Designing a minibinder against a putative phage abortive infection protein

The surface this binder covers is a mostly helical face of a putative phage abortive infection protein from Enterobacteriaceae, with aromatic and aliphatic side chains bordered by polar ones. All structures and effects on binding here come from a prediction model, and none from laboratory measurement.

The target, possibly one domain of the protein: QNLSHYYRFLFNTFKFIDEAEVNDADKKRYANILRAQISNYELLMLFYNCLSEDGRKFQYYFEKYEVLDNLPVIKMAYKNHVLLVNKKCWGDNKQALELINCE

The starting minibinder: QDLRNASDETIDRMADDALDRLYNNPDDYGDDDDDDDEDIDRFIREFGPKVRPILRLIYINQFRPQ

This is the structural model for those sequences.
């Protein structure tokens, strides 16, 4: 319903993982577990949230932890929007990378 | 001292404290003056259980690194 609490909580959780005193491989593993908790709908909404001025801070974690790896690009109304964030955010997302590499 | 080989009870307490801070931290993201306590309580009930195991894993890794 009100997604601002969800985005703030999710941002803070990625921040907690990133700042933890554990090695980088473990950080990536924990971030992957967190990413698995995000539904496809929530991930789609999160993508557009990160384009806002306040949400831009989230893009650092998108890039580092490849948060949009599982975003169902085929369900996006405007598939060229994948170009609005850094390629690193998409990880191994074939649907997004095909669009980005096709130019 | 007790953090070097933390018990399950200590790990659980740290995870619960961290979870509370994640909900209530006026961090750099979004609106810093969000003070609707009812929305926060509902969010904790719905999403806390999904995150708490992750916080536990992090603290176990950090304070019981075997």
């Amino acid at each position: 319903q009100n997604l601002s609490h969800y985005y703030r909580f999710l941002f803070n959780t990625f921040k907690f993982i990133d700042e933890a005193e554990v090695n980088d491989a473990d950080k990536k593993r924990y971030a992957n577990i967190l990413r698995a908790q995000i539904s496809n709908y929530e991930l789609l909404m999160l993508f557009y949230n990160c384009l806002s001025e306040d949400g831009r801070k989230f893009q650092y974690y998108f890039e580092k932890y490849e948060v949009l790896d599982n975003l169902p690009v085929i369900k996006m109304a405007y598939k060229n929007h994948v170009l609005l964030v850094n390629k690193k955010c998409w990880g191994d997302n074939k649907q997004a990378l095909e669009l980005i590499n096709c130019e | 001292q007790d953090l070097r080989n933390a018990s399950d009870e200590t790990i659980d307490r740290m995870a619960d404290d961290a979870l509370d801070r994640l909900y209530n931290n006026p961090d750099d993201y979004g609106d810093d003056d969000d003070d609707d306590d009812e929305d926060i309580d509902r969010f904790i009930r719905e999403f806390g259980p999904k995150v708490r195991p992750i916080l536990r894993l992090i603290y176990i890794n950090q304070f019981r690194p075997q």

The binder meets this face with two helices and the acidic loop between them. Every mutation is in the binder, and each variant is built on and compared with the working design, meaning the best one so far.

With p.Arg42Ala and p.Ile58Trp, both in helix 2, predicted affinity is much lower. Arg42 has no stable target contact, whereas Ile58 sits against the target's Phe16, Ile17 and Tyr30. The variant cannot be placed reliably. A bulky indole may not fit among those residues, but the two mutations are not tested separately.

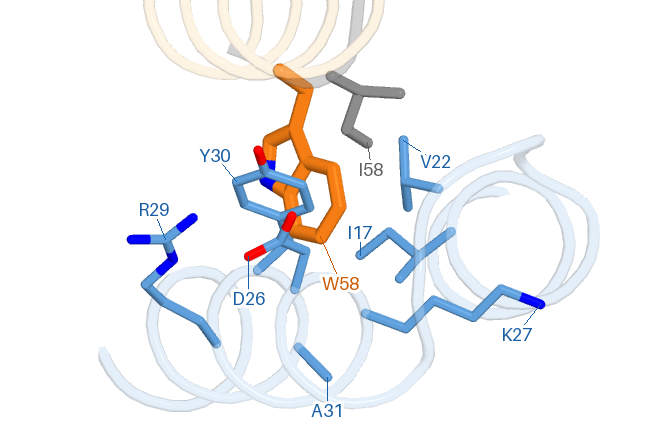
Binder mutation p.Ile58Trp, with the old side chain gray, the new one orange, and target residues including Ile17, Val22 and Tyr30 blue. Dashes in these pictures mark polar contacts in a single prediction; a bond that most other predictions lack is treated as absent in the text.

The p.Ile58Glu variant has lower predicted affinity. Its binding geometry is uncertain, but a carboxylate is costly to remove from water and probably suits the target's Phe16 and Ile17 less well than isoleucine does.

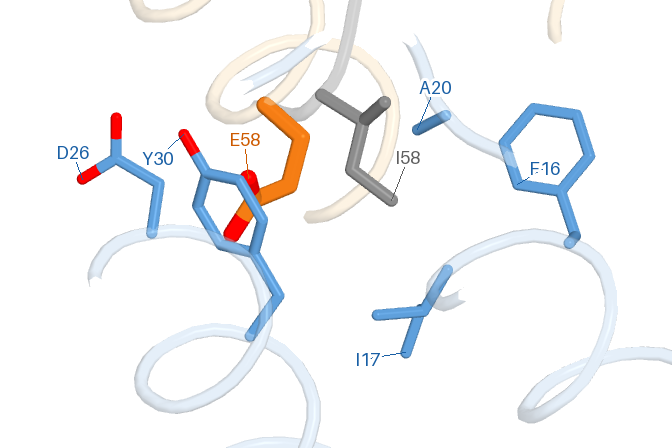
Mutation p.Ile58Glu beside target Phe16, Ile17 and Tyr30.

For p.Ile40Asp, early in helix 2, predicted affinity is higher. Isoleucine simply rests against target His5. Aspartate keeps that contact, reaches target Leu3 and hydrogen bonds to the His5 backbone. A target helix begins here, and its exposed backbone NH groups plausibly welcome a carboxylate as a cap. Elsewhere, binder Ile44 replaces Phe43 against target His5, binder Phe47 gains target Leu10 and Leu34, and binder Leu22 loses a backbone hydrogen bond to target Asn12. This becomes the working design.

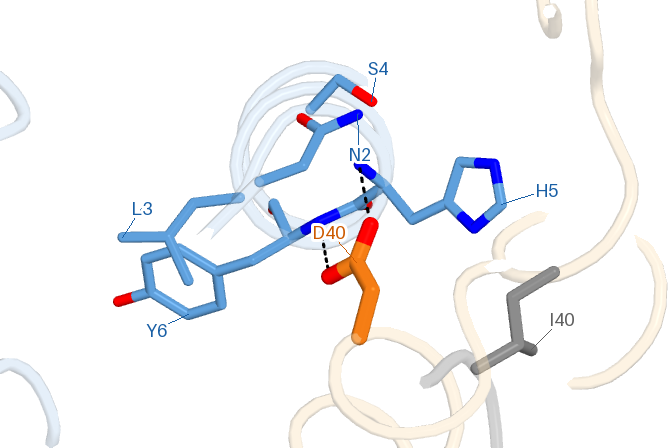
Mutation p.Ile40Asp with target Leu3, Ser4, His5 and Tyr6.

Near the other end of helix 2, p.Gln62Arg lowers predicted affinity. Glutamine only grazes the target loop from Ala20 to Val22, while arginine forms a salt bridge with its Glu21. The contacts do not explain the loss, although exposed salt bridges often contribute little.

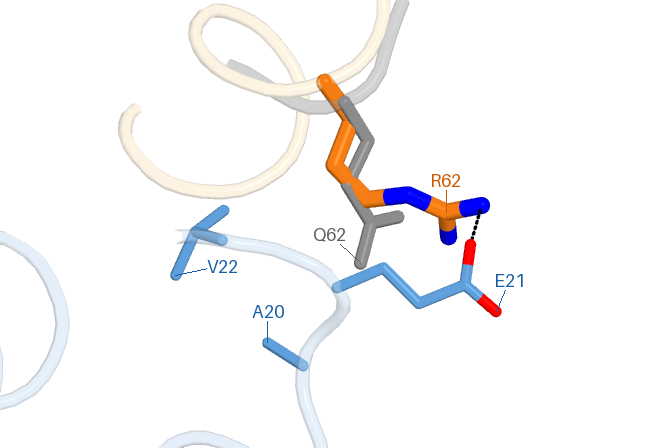
Mutation p.Gln62Arg with target Ala20, Glu21 and Val22.

Introducing p.Ile58Phe gives much lower predicted affinity. No dependable bound arrangement emerges to compare with isoleucine's fit against target Phe16, Ile17 and Tyr30. Phenylalanine is also hydrophobic, so size or shape is the likely problem.

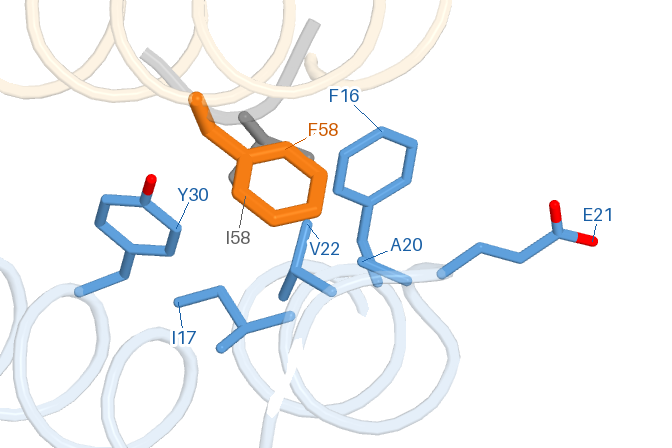
Mutation p.Ile58Phe among target Phe16, Ile17, Val22 and Tyr30.

When p.Tyr29His in the loop is paired with p.Val51Leu in helix 2, predicted affinity is far lower. Tyr29 nestles among target Tyr7, Arg8, Phe11, Asp54, Gly55 and Phe58 and hydrogen bonds to target Asn49. Binder Val51 meets target Phe9 and Thr13. Histidine may underfill the first site, or leucine may crowd the second, but the variant's placement is too uncertain to tell.

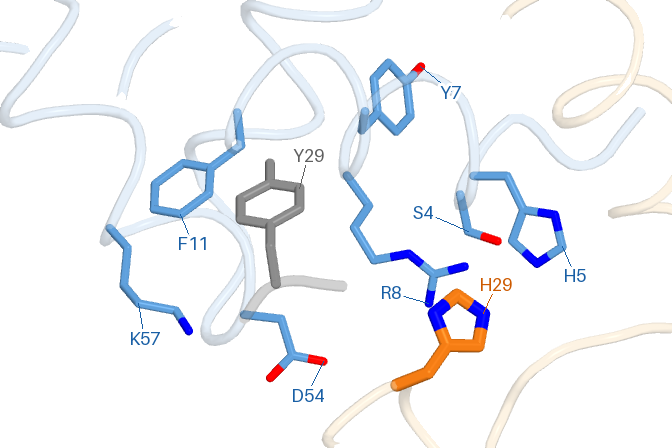
Mutation p.Tyr29His near target Tyr7, Arg8, Phe11 and Asp54.

With p.Leu57Asp in helix 2, predicted affinity is lower. Leucine lies against target Tyr30, and aspartate keeps that contact while adding hydrogen bonds to it. Binder Ile54 also gains Tyr30, but binder Ile44 and Val51 lose target His5 and Thr13, respectively. The new bonds may not repay the cost of putting a charge beside an aromatic ring.

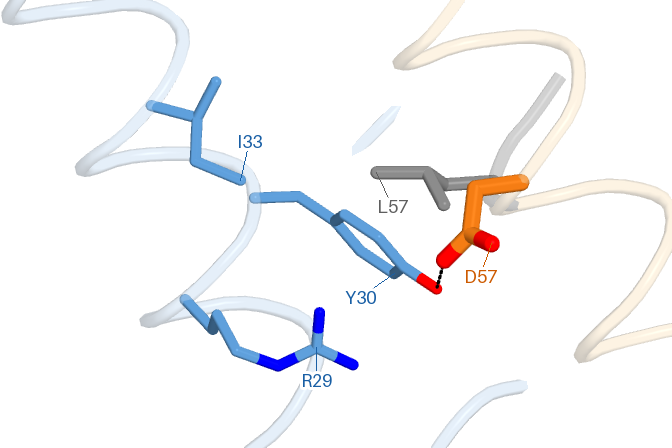
Mutation p.Leu57Asp with target Arg29, Tyr30 and Ile33.

The p.Asp39Leu variant, early in helix 2, comes out lower in predicted affinity. Aspartate only brushes target Gln1, and leucine finds no lasting partner. The interface explains little here; losing a negative charge near the start of the binder's own helix may matter.

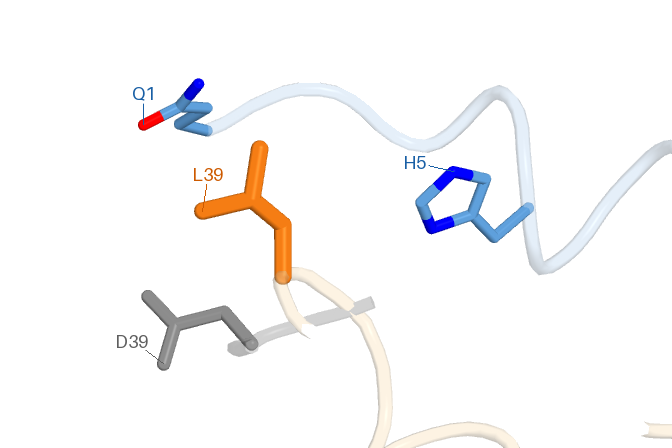
Mutation p.Asp39Leu near target Gln1 and His5.

In helix 1, p.Ala18Gly lowers predicted affinity. Alanine's methyl group touches target Phe16, and glycine loses that contact. Glycine also tends to destabilize helices, so both effects could contribute.

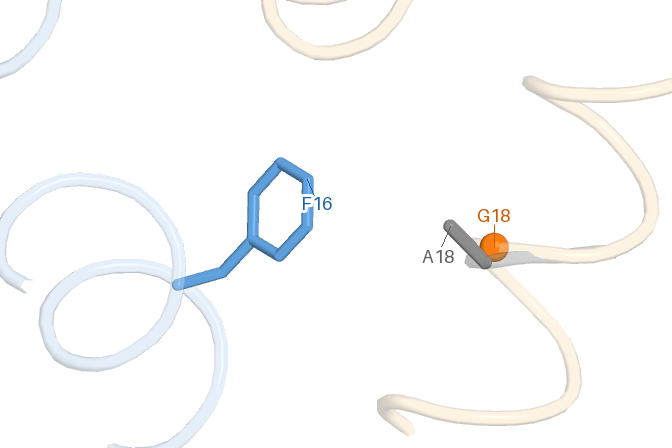
Mutation p.Ala18Gly beside target Phe16.

Combining p.Pro26Asp in the loop with p.Asn61Thr in helix 2 gives lower predicted affinity. Proline's faint contact with target Arg8 disappears. Asn61 touches target Val22 and hydrogen bonds to target Asp26 and Tyr30, and threonine keeps all but the Asp26 bond. Binder Asp28 also loses its backbone hydrogen bond to target Lys57. The missing bonds or a looser loop could be responsible.

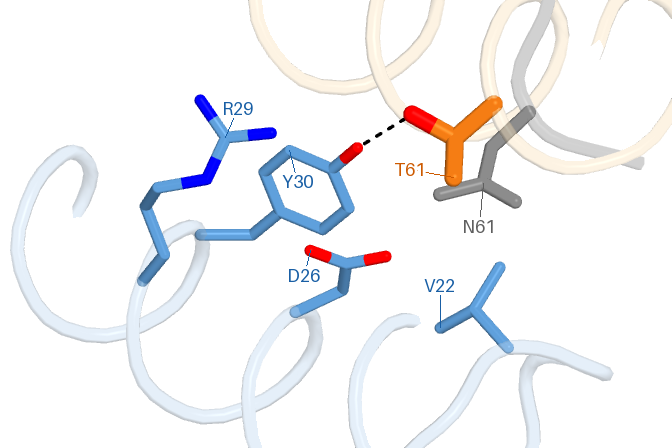
Mutation p.Asn61Thr with target Val22, Asp26 and Tyr30.

For p.Phe47Met, midway along helix 2, predicted affinity is higher. Phenylalanine contacts target Tyr6, Phe9, Leu10, Leu34, Gln37 and Ile38, and methionine keeps all except Leu34. Binder Asp37 also gains a hydrogen bond to the backbone of target Asn2. A flexible hydrophobic chain may settle between these target helices more comfortably than a rigid ring. Met47 joins Asp40 in the working design.

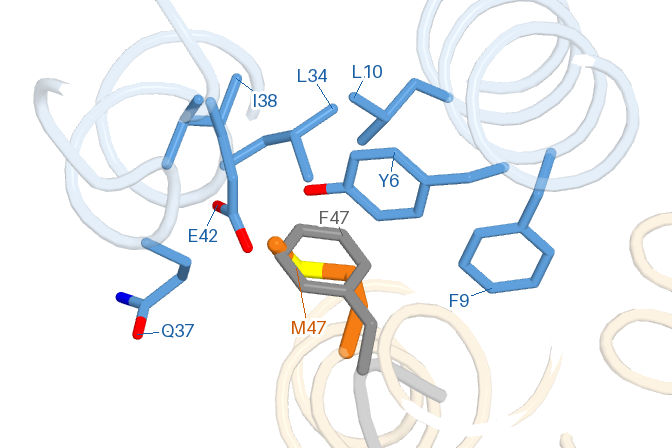
Mutation p.Phe47Met among target Tyr6, Phe9, Leu10, Leu34 and Gln37.

The p.Asn61Lys mutation leaves predicted affinity about the same. Lysine stays against target Val22 and trades asparagine's hydrogen bonds to target Asp26 and Tyr30 for a salt bridge with Asp26. In the loop, binder Asp27 gains target Asn12 and Lys15, while binder Asp37 loses its bond to target Asn2. The exchanges appear to balance, and Asn61 stays.

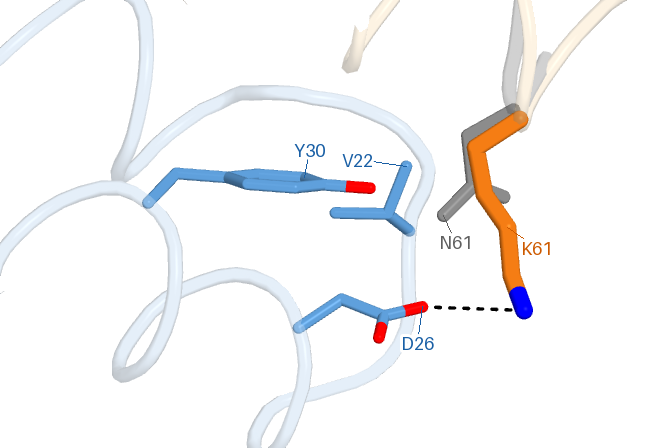
Mutation p.Asn61Lys with target Val22, Asp26 and Tyr30.

Together, p.Met47Val and p.Ile58Tyr make predicted affinity much lower. The model cannot confidently position this variant. Valine may fall short of methionine's reach toward target Tyr6 and Leu10, while tyrosine again puts a ring beside target Phe16 and Tyr30. The earlier phenylalanine result makes position 58 a suspect without clearing position 47.

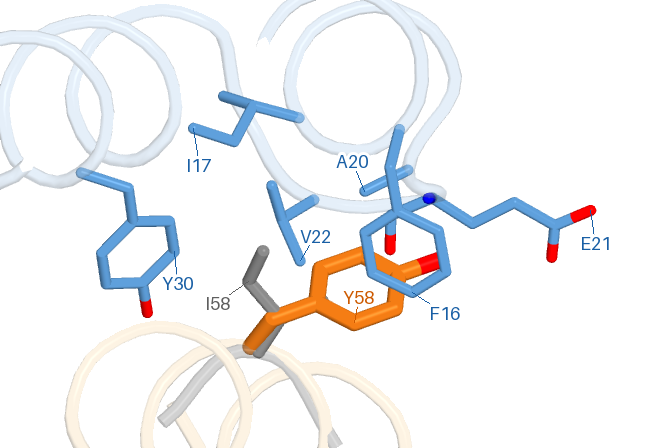
Mutation p.Ile58Tyr among target Phe16, Ile17, Val22 and Tyr30.

With p.Asn25Asp in the loop, predicted affinity is essentially unchanged. Asparagine skims target Arg8 and Asn12, and aspartate skims only Asn12, so the added charge finds no partner. Hydrogen bonds appear from binder Leu22 and Asp40 to target Asn12 and His5 without evident benefit, and the mutation is not kept.

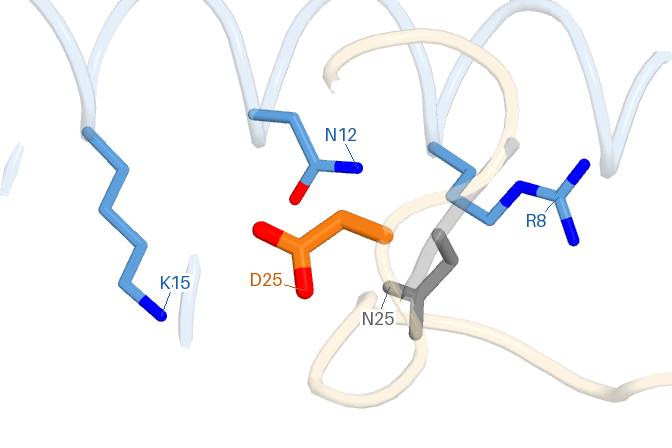
Mutation p.Asn25Asp near target Arg8, Asn12 and Lys15.

Reversing a loop charge with p.Asp35Lys yields similar predicted affinity. Aspartate hydrogen bonds to target His5, whereas lysine hardly reaches target Asn2 and His5. That bond may be worth little, or a new salt bridge between binder Asp27 and target Lys15 may compensate. The working design retains Asp35.

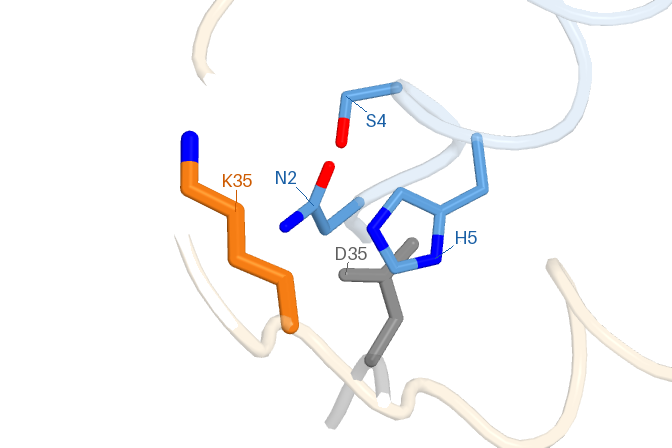
Mutation p.Asp35Lys with target Asn2, Ser4 and His5.

For p.Ile58Leu, predicted affinity holds about level. Leucine preserves the contacts with target Phe16, Ile17 and Tyr30 and adds Val22, while binder Asp27 and Asp28 form salt bridges with target Lys15 and Lys57. The site seems to tolerate another aliphatic residue of the same size, but leucine is not carried forward.

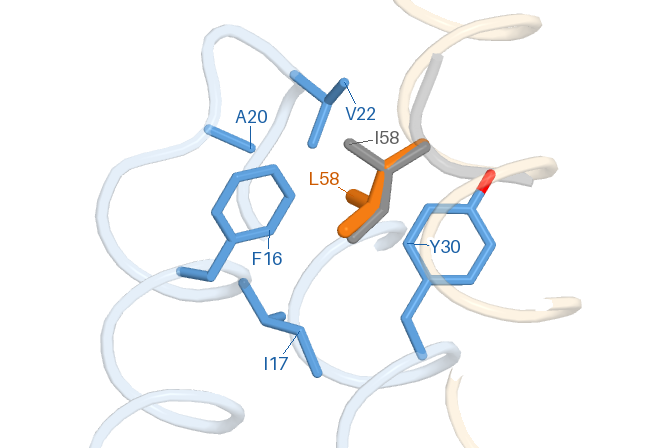
Mutation p.Ile58Leu among target Phe16, Ile17, Val22 and Tyr30.

Combining p.Asp36Pro in the loop with p.Ile58Val gives higher predicted affinity. Asp36 has no stable partner, whereas proline rests against target His5. Valine keeps target Phe16 and Tyr30 but gives up Ile17. Binder Gly30 and Asp34 gain backbone hydrogen bonds to target Asp54 and His5, respectively, although binder Asp31 now lies near the like charge of Asp54. Binder Asp37 and Met47 lose target Asn2 and Ile38. Proline may steady a useful loop shape and valine may ease the fit, but neither can be credited alone. Both enter the working design.

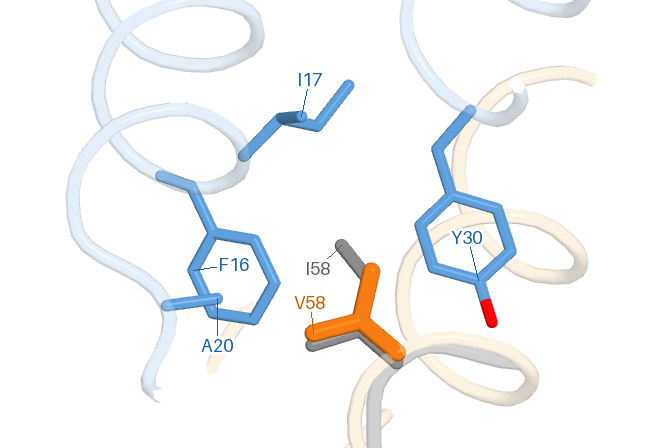
Mutation p.Ile58Val beside target Phe16, Ile17 and Tyr30.

With p.Leu22Tyr in helix 1 and p.Met47Ala, predicted affinity is far lower. Leu22 covers target Phe9, Asn12 and Thr13, and Met47 reaches target Tyr6, Phe9, Leu10 and Gln37. No trustworthy complex is obtained, so crowding by tyrosine and a cavity left by alanine both remain possible explanations.

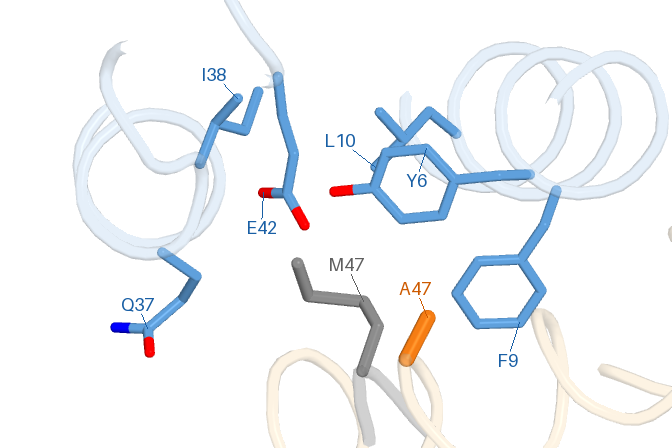
Mutation p.Met47Ala with target Tyr6, Phe9, Leu10 and Gln37.

The variant carrying p.Met47Phe and p.Asn61Ala has lower predicted affinity. Phenylalanine regains target Leu34 and Ile38. Alanine touches target Tyr30 but loses the Val22 contact and asparagine's hydrogen bonds. Binder Leu57 gains a backbone bond to target Tyr30, while binder Gly30 loses its bond to target Asp54. The result fits the earlier preference for methionine, though the loss at position 61 could also contribute.

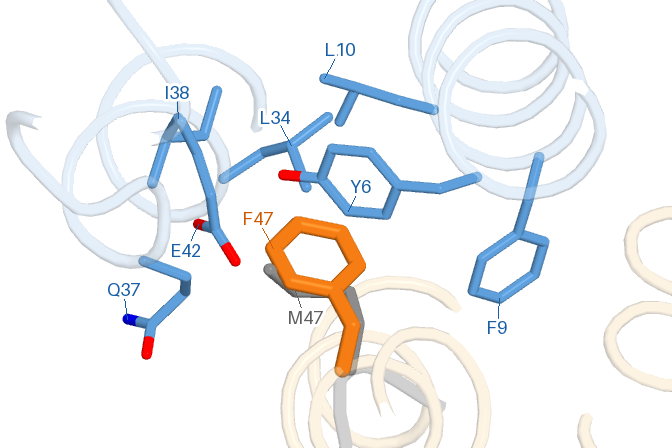
Mutation p.Met47Phe among target Tyr6, Phe9, Leu10, Leu34 and Ile38.

The best design overall carries p.Asp36Pro, p.Ile40Asp, p.Phe47Met and p.Ile58Val. Its predicted affinity is much higher than that of the start, and its interface is modelled with confidence.

Its sequence: QDLRNASDETIDRMADDALDRLYNNPDDYGDDDDDPDEDDDRFIREMGPKVRPILRLVYINQFRPQ

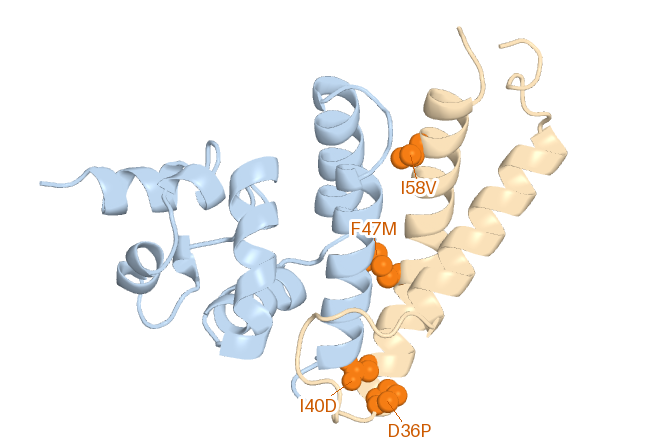
The final complex, with the target pale blue, the binder pale orange and side chains that differ from the start as orange spheres.

For this target, the predictions favor hydrophobic coverage of its Tyr6, Phe9, Phe16 and Tyr30, supplied by binder Leu19, Leu22 and Tyr23 and by the face of helix 2 from Phe43 to Tyr59. Binder position 47 does best with flexible methionine, and position 58 with valine, isoleucine or leucine. Keeping Ala18 and Leu57 is also favored.

Around that core, they favor aspartate at binder position 40, which ends up hydrogen bonding to the target backbone from Ser4 to Tyr6, and a polar residue at 61 that reaches target Asp26. The preferred loop has Tyr29 tucked among target aromatics and Pro36 against target His5, though neither is tested alone. The things to avoid are aromatic rings at 58, acids at 57 or 58, glycine at 18, leucine at 39 and arginine at 62. An added salt bridge or hydrogen bond is no guarantee of higher predicted affinity.